Student: The target is the AntA/AntB antirepressor domain-containing protein from Microscilla.

Target sequence: MKDLMNEITLYLQSDQVFPVDFEAFWQWCGYSTKQKAEQMLQKNFTQGIDFNFNREVKVQKEGKRQVTRKIKTYQLTIDCAKSFAMLAQTEKGREVRLYFLECEKRLKALTKGKNKLQILKESVETLIDHEERISDLEQEREEAKVYLAAINKAPSQTLFVDTRRAFDHLIKSYAIAKGIPPQEVYATFYRQFSIRYQVQLYHLAQKADKTPIAWIESRGYITQAYDLARELFVE

Starting minibinder: SDYVSRADFEEAREVADKMEGLLERLLRRVRASRRFRRESRRAVRRAKRLLAAGERTGLPRGIDFEVLDLFDEVIHFLIRLLAAM

The two are predicted to dock like this:
């Protein structure tokens, strides 16, 4: 009976509309003759919907001679095969139906395994994406450290064109290198600027309707701010 | 018996290869005990051996679920390594 179970599994996996070969199937269902099995099939089921057939030529030995006969071979849908086995009402027909149920259970378990594999694949891809993002952040941090080290070795290198940009870049690089929000670094700087130059920076900027750094820049103090930032965060 | 198509074996092998690649990259970057390194690598290698054996026989019953269990175990190793970065 392993052959029957294997055949049923193949039928269930087939993409064909009529995957079940009736020629062995009616015998598995316990019919004594093909003629009775054919009558049951044709009486209870519909050609083109439940089954189809082909005509074949078969050479048979009857007694001491060979004869040729035309025979019909039938192909059934899965549902037709199940219903046919139920209608047989034999112990063999019951066994065939039980094999269909077992094979369907096994195929359902296989589909569950394929779904689990897909979930695991997506999980691995997500973890790879996270590792890449962490690597990108580590690279950014190393670049910030290299920049700060280069500034530490040189005298003040105020750019004639954009000292404000150099200041902002220094603050942001320090924030990245230390893992501190940039706002905290700016706040620390503004407090120290206020102390060093004895000014009420926040108050003056607010009166001018400017951010503190915009106020510093507008008053021509950006070079002093850059030098102070180097003193505070590079050294 | 459970039948697994050639495409399913190829997909599972791809997953195993991705897990192994990520594991080795993380083990290069994260300090982990000798036991952790051995056990994580053993899990991946065992999963790959079971996949290869199942593919050769064409009858991978039980191997799919044991392989999937090993993949799940490797995922837990990978999450622990990522958390330690």
């Amino acid at each position: 009976m392993k052959d029957l179970m294997n055949e049923i599994t193949l039928y269930l996996q087939s993409d064909q509309v009529f995957p079940v070969d009736f020629e062995a199937f009616w015998q598995w269902c316990g019919y004594s003759t093909k003629q009775k099995a054919e009558q049951m099939l044709q009486k209870n089921f519909t050609q083109g919907i439940d089954f189809n057939f082909n005509r074949e030529v078969k050479v048979q030995k009857e007694g001491k001679r060979q004869v040729t006969r035309k025979i019909k071979t039938y192909q059934l849908t899965i549902d037709c095969a199940k219903s046919f086995a139920m209608l047989a009402q034999t112990e063999k027909g019951r066994e065939v139906r039980l094999y269909f149920l077992e094979c369907e259970k096994r195929l359902k378990a296989l589909t569950k395994g394929k779904n689990k594999l897909q979930i695991l694949k997506e999980s691995v891809e997500t973890l790879i994406d996270h590792e890449e993002r962490i690597s990108d952040l580590e690279q950014e941090r190393e670049e910030a450290k290299v920049y700060l080290a280069a500034i530490n070795k040189a005298p003040s290198q105020t750019l004639f064109v954009d000292t404000r940009r150099a200041f902002d870049h220094l603050i942001k690089s320090y924030a990245i290198a230390k893992g501190i929000p940039p706002q905290e670094v700016y706040a620390t700087f503004y407090r120290q600027f206020s102390i060093r130059y004895q000014v009420q920076l926040y108050h003056l900027a607010q009166k001018a309707d400017k951010t503190p750094i915009a106020w510093i820049e507008s008053r021509g103090y950006i070079t002093q701010a850059y030098d102070l930032a180097r003193e505070l965060f590079v050294e | 018996s459970d039948y697994v198509s050639r495409a399913d074996f190829e997909e599972a092998r791809e997953v195993a290869d991705k897990m192994e690649g990520l594991l080795e990259r993380l083990l290069r970057r994260v300090r982990a005990s000798r036991r952790f390194r051995r056990e994580s690598r053993r899990a991946v290698r065992r999963a790959k051996r079971l996949l290869a054996a199942g593919e050769r026989t064409g009858l991978p019953r039980g191997i799919d679920f044991e392989v999937l269990d090993l993949f799940d175990e490797v995922i837990h190793f990978l999450i622990r390594l990522l958390a330690a970065m």

The structures and outcomes discussed here are all computed predictions, with no measurements behind them.

For the first trial, determine whether predicted binding rises after the binder mutation K48→R.

Tutor: Yes, it rises in the prediction, and this variant becomes the running best. Position 48 is on the binder's second helix, where neither lysine nor arginine keeps in touch with the target. Elsewhere, binder E14 gains a salt bridge to target K121 while nearing the like-charged E125, and binder K18 settles against target V124. No direct contact explains the improvement.

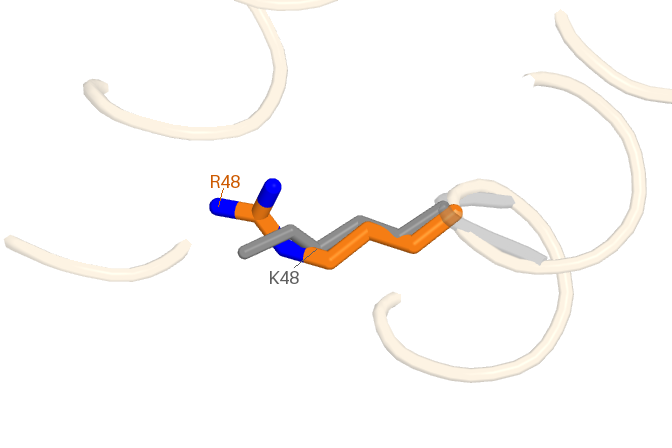
K48→R, with the old side chain gray and the new one orange; target residues, blue in close-ups, are too distant to appear here. Here and below, any dashes link polar atoms that lie close in one sampled model; a bond that most other predictions lack is treated as absent in the text.

Student: With R48 in place, is the L22→F variant expected to keep, gain or lose binding?

Tutor: It is likely to lose a great deal. On the binder's first helix, L22 lies against target L127, I128 and E131. Phenylalanine meets the same residues, but the binder shifts, and the contacts just gained by its E14 and K18 disappear. The rigid ring seems to fit poorly in a space that suits leucine, so L22 stays.

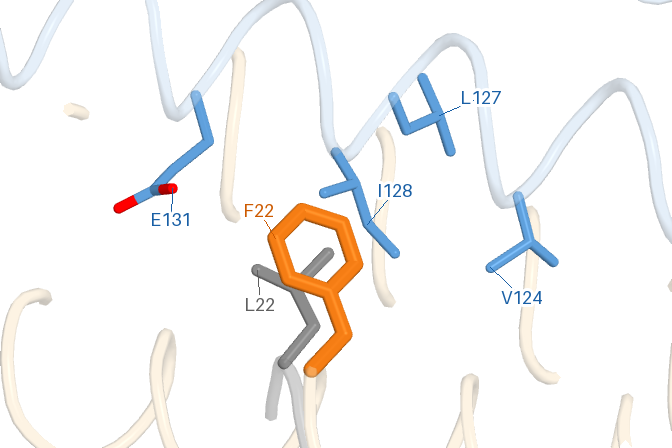
L22→F beside target V124, L127, I128 and E131.

Student: Is L78→F likely to be harmful to binding?

Tutor: Yes, likely very harmful, so it is dropped. Either side chain reaches from the binder's third helix to target L127. With phenylalanine, however, binder D72 loses its salt bridge to target R106, and binder K18 and H76 part from target V124 and M5, respectively. Extra bulk here may disturb how the rest of the binder sits.

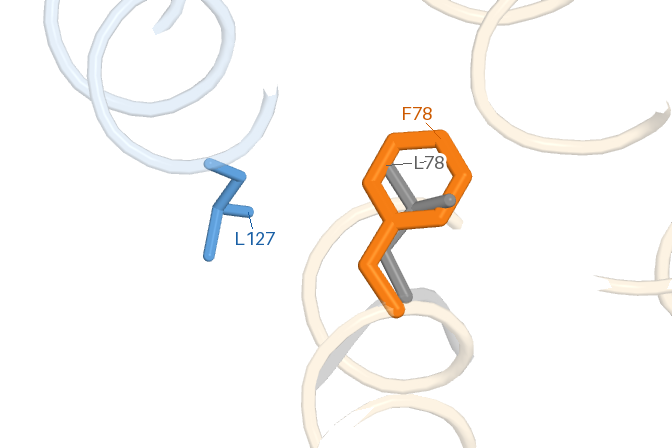
L78→F beside target L127.

Student: True or false: L26→K would boost the binder's predicted affinity.

Tutor: False; predicted affinity drops sharply, and the running best is unchanged. Binder L26, on the first helix, only grazes target E131, yet the lysine variant cannot be placed on the target with confidence. So faint a contact hardly explains that. Perhaps leucine helps hold the binder's own helices together, a job poorly suited to a charged side chain.

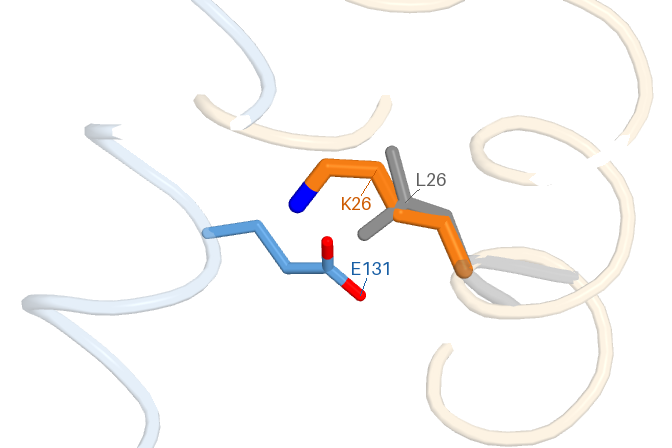
L26→K laid onto the earlier design's pose, near target E131.

Student: Does modelled binding rise after E11→M?

Tutor: Yes, modelled binding rises, and M11 joins R48 in the running best. The glutamate, on the binder's first helix, rests against target L117 and K121. Methionine keeps both and also reaches target Q118. A flexible, nonpolar side chain probably suits the surroundings of that leucine better than a carboxylate does. The gain comes even though binder E14 loses its salt bridge to target K121.

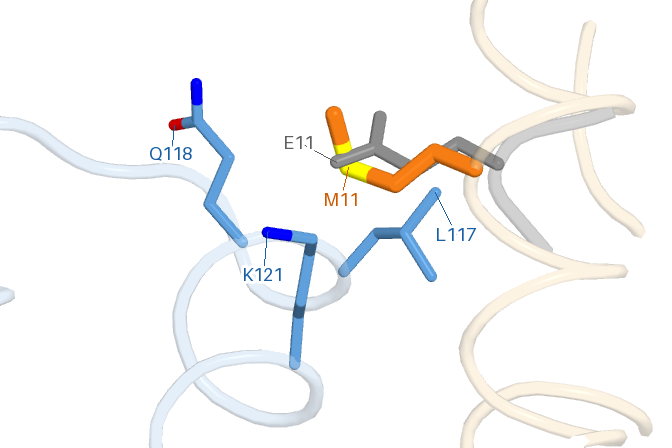
E11→M with target L117, Q118 and K121.

Student: Now that the binder carries M11, should we expect L22→F to keep, gain or lose binding?

Tutor: Expect a large loss again, so leucine remains. The ring still touches target L127, I128 and E131, but binder K18 no longer nestles against target V124, E125 and I128. The same result in both backgrounds suggests that the trouble lies in the ring's own size or shape.

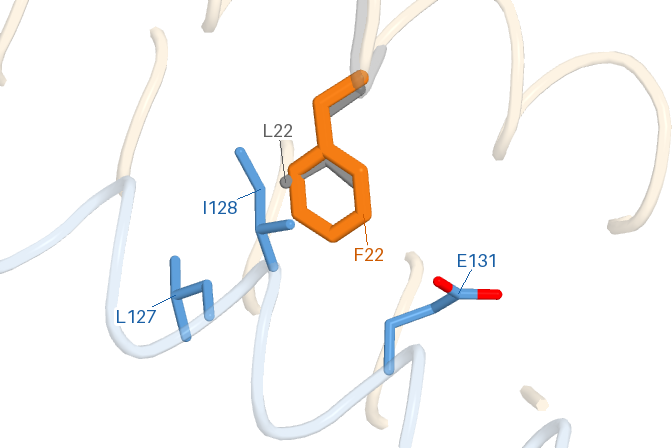
L22→F with target L127, I128 and E131.

Student: Is A12→S likely to hurt binding?

Tutor: Yes, it is predicted to hurt badly and is not kept. A12, on the binder's first helix, sits against target L117. With serine, no reliable arrangement of the complex emerges, so there are no new contacts to interpret. One plausible cause is that the added hydroxyl would be buried in a greasy spot without a hydrogen-bond partner. Serine also favors helices less than alanine does.

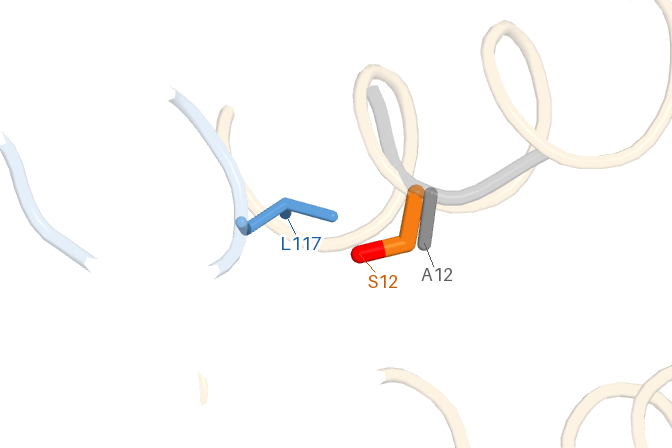
A12→S laid onto the earlier design's pose, beside target L117.

Student: True or false: L82→W would raise the computed affinity.

Tutor: False; computed affinity falls steeply, and L82 stays. This leucine, late in the binder's third helix, leans on target L127 and E131. Tryptophan trades L127 for target I134, and the binder moves. Binder I75 also comes away from target L127, while binder R29 loses its hydrogen bond to target S135. The large indole apparently cannot fit without displacing its neighbors.

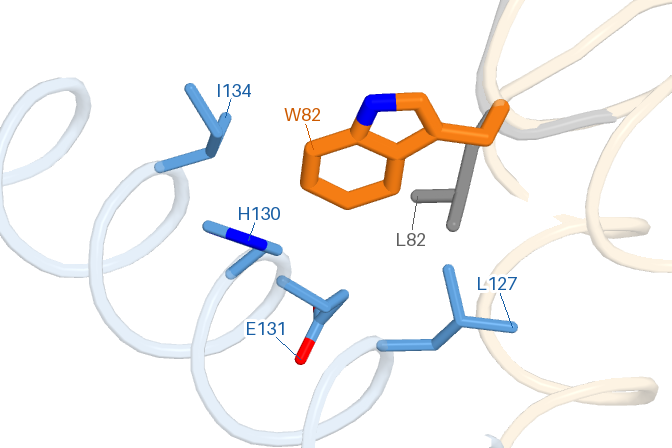
L82→W among target L127, H130, E131 and I134.

Student: Determine whether predicted binding rises with L82→Y instead.

Tutor: No, predicted binding falls a long way here too, and the mutation is discarded. Tyrosine touches target L127, E131 and I134 and even hydrogen-bonds to the backbone of L127 and E131. But binder R29 again lets go of target S135, and binder D69 loses its salt bridge to target K116. Both aromatics may be too bulky, and richer contacts at one position need not improve the whole interface.

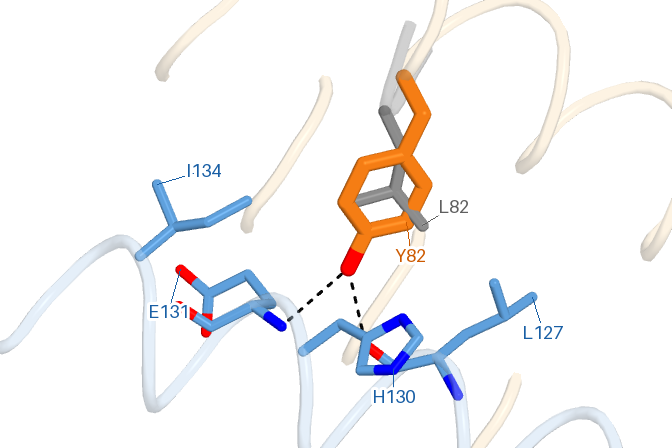
L82→Y among target L127, H130, E131 and I134.

Student: Is the D72→E variant expected to keep, gain or lose binding?

Tutor: It is likely to lose binding, so aspartate is retained. From the binder's third helix, D72 forms a salt bridge with target R106, whereas glutamate pairs with target K116. Binder H76 also loses its hydrogen bond and packing with target Y99, and binder I79 leaves target L98. The charge is the same, so the extra length probably redirects the pairing and loosens the hold on that target helix.

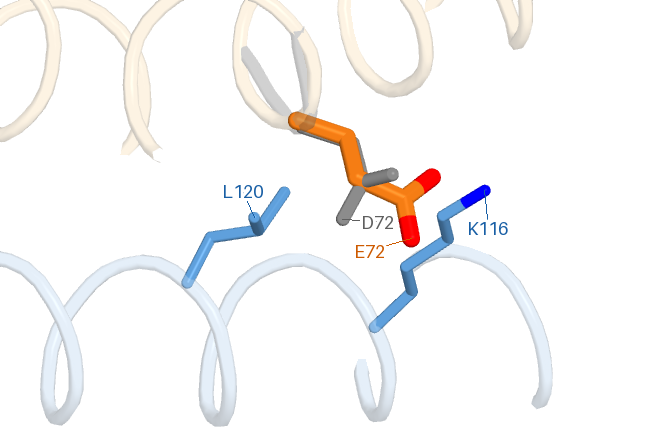
D72→E with target K116 and L120.

Student: Is A84→H likely to be harmful?

Tutor: Yes, it is likely to weaken binding, and the running best stands. A84, at the end of the binder's third helix, tucks against target E91, while histidine finds no lasting partner. A small side chain may be what lets this end of the helix approach the target.

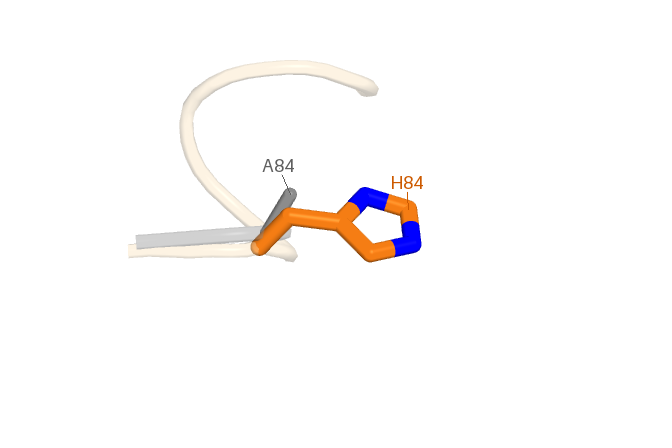
A84→H, with no target residue near enough to be drawn.

Student: True or false: A12→M would boost the modelled affinity.

Tutor: False; modelled affinity goes far down, so A12 stays. Methionine still touches target L117, but binder F71 loses that same residue, binder I75 leaves target L127, and binder D72 separates from target R106. Taken with the serine trial, this suggests the position needs to be both small and nonpolar.

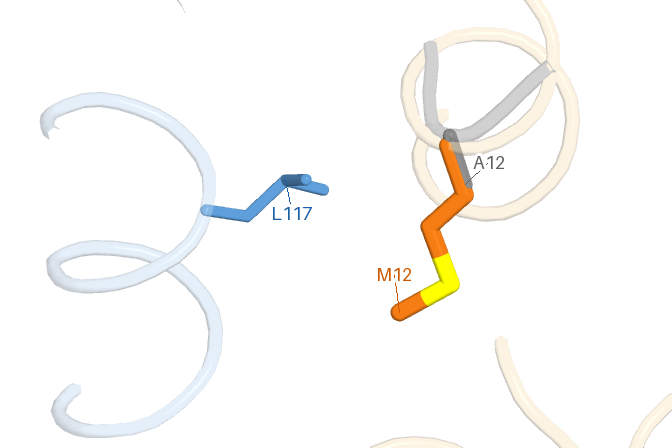
A12→M beside target L117.

Student: Is binding predicted to rise after A83→Y?

Tutor: No, it is predicted to fall, and alanine is kept. A83, on the binder's third helix, fits against target R94 and E95, and its backbone hydrogen-bonds to R94. Tyrosine holds none of these contacts, and binder D72 and H76 lose target R106 and Y99, respectively. As at position 84, a ring probably prevents a close approach to this target helix.

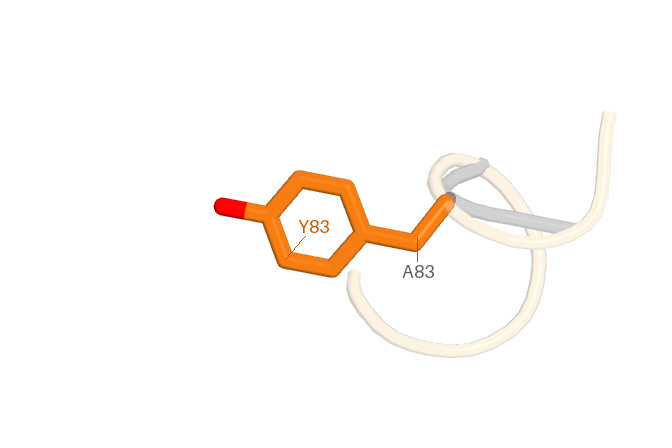
A83→Y, with no target residue close enough to appear.

Student: Would you expect D64→Y to keep, gain or lose binding?

Tutor: It is likely to gain binding, and Y64 joins R48 and M11 in the running best. The aspartate, on the binder's third helix, has no stable contact with the target, whereas tyrosine reaches target L117. Binder E14 also recovers its salt bridge to target K121, though binder R25 stops packing against target E131. Here a ring seems to have room to cover more of a hydrophobic residue.

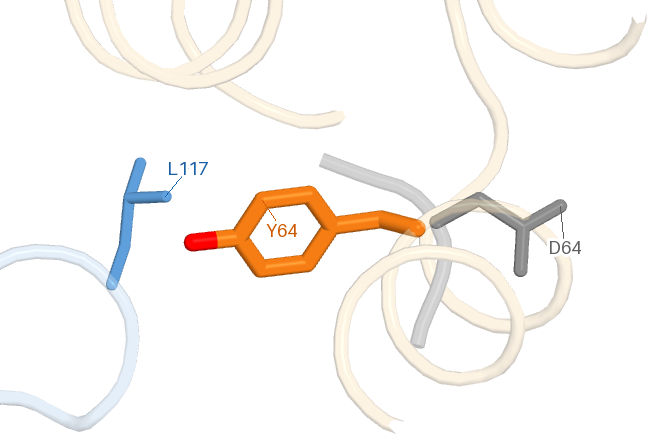
D64→Y with target L117.

Student: On that design, is M85→Q likely to harm binding?

Tutor: No, it is likely about neutral, and it is not carried forward. At the binder's nonhelical tip, either side chain rests on target I134. Binder R29 gives up a salt bridge to target E138 but gains packing against target E131. This edge position appears to tolerate a polar residue of similar length.

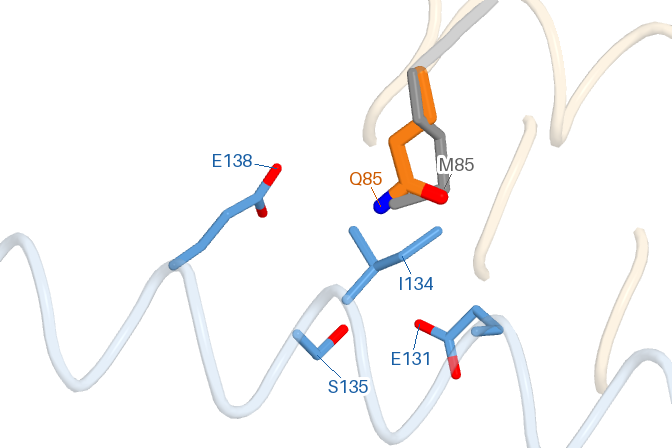
M85→Q near target E131, I134, S135 and E138.

Student: True or false: K18→Q would boost the predicted affinity.

Tutor: False; predicted affinity stays roughly level, so K18 remains. On the binder's first helix, the lysine lies along target V124, E125 and I128, forming a salt bridge with E125 but sitting near the positive target K121. Glutamine keeps the V124 and I128 contacts and sheds both the attraction and the repulsion, which may roughly cancel.

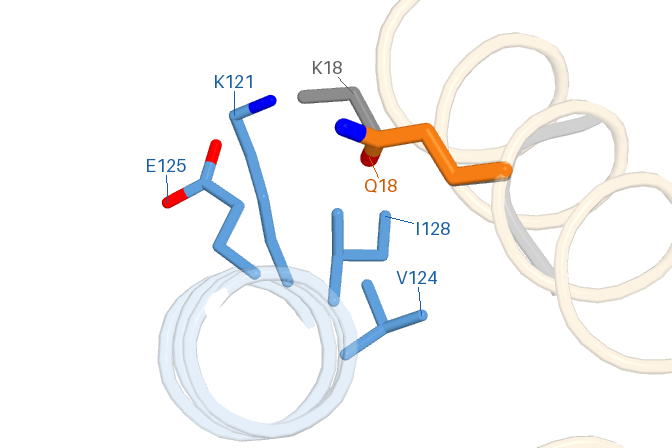
K18→Q with target K121, V124, E125 and I128.

Student: Which design is best overall?

Tutor: The one with E11→M + K48→R + D64→Y. It is predicted to bind far better than the starting design, and its interface is modelled with confidence.

Its sequence is: SDYVSRADFEMAREVADKMEGLLERLLRRVRASRRFRRESRRAVRRARRLLAAGERTGLPRGIYFEVLDLFDEVIHFLIRLLAAM

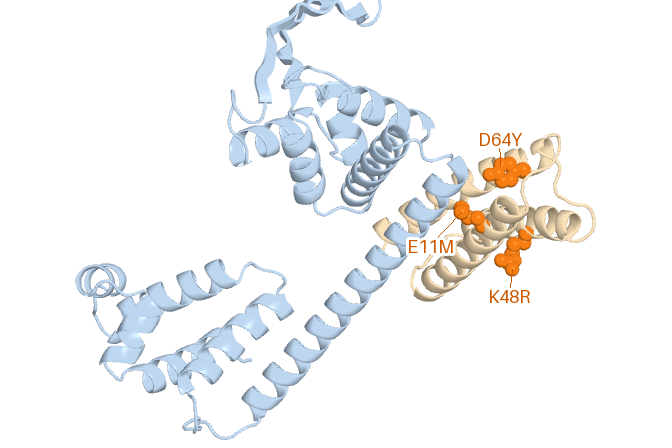
The whole final complex, with the target pale blue, the binder pale orange and the changed side chains M11, R48 and Y64 as orange spheres.

Student: What does this target want from a binder?

Tutor: The predictions favor nonpolar cover for the helical stripe of target L117, L120, V124, L127 and I128. Around target L117, that means a flexible M11, a small A12 and an aromatic Y64 on the binder, alongside its L68 and F71. Around target L127, it means leucines at binder positions 22, 78 and 82, accompanied by I75 and I79.

Against the target helix bearing E91 through R106, they favor alanines at binder positions 83 and 84 and the short D72, with binder H76 hydrogen-bonded to target Y99. Salt bridges line the edges, including binder D69 to target K116 and binder R25 and R29 to target E131, though no trial changes those residues. Binder positions 18 and 85 tolerate glutamine, and arginine is favored at 48 for no evident reason.

The predictions argue against aromatic rings at binder positions 22, 78, 82, 83 and 84, a polar or larger residue at 12, lysine at 26 and a longer acid at 72. They favor adding nonpolar surface where there appears to be room, as at 11 and 64, while leaving closely fitted side chains at their present size.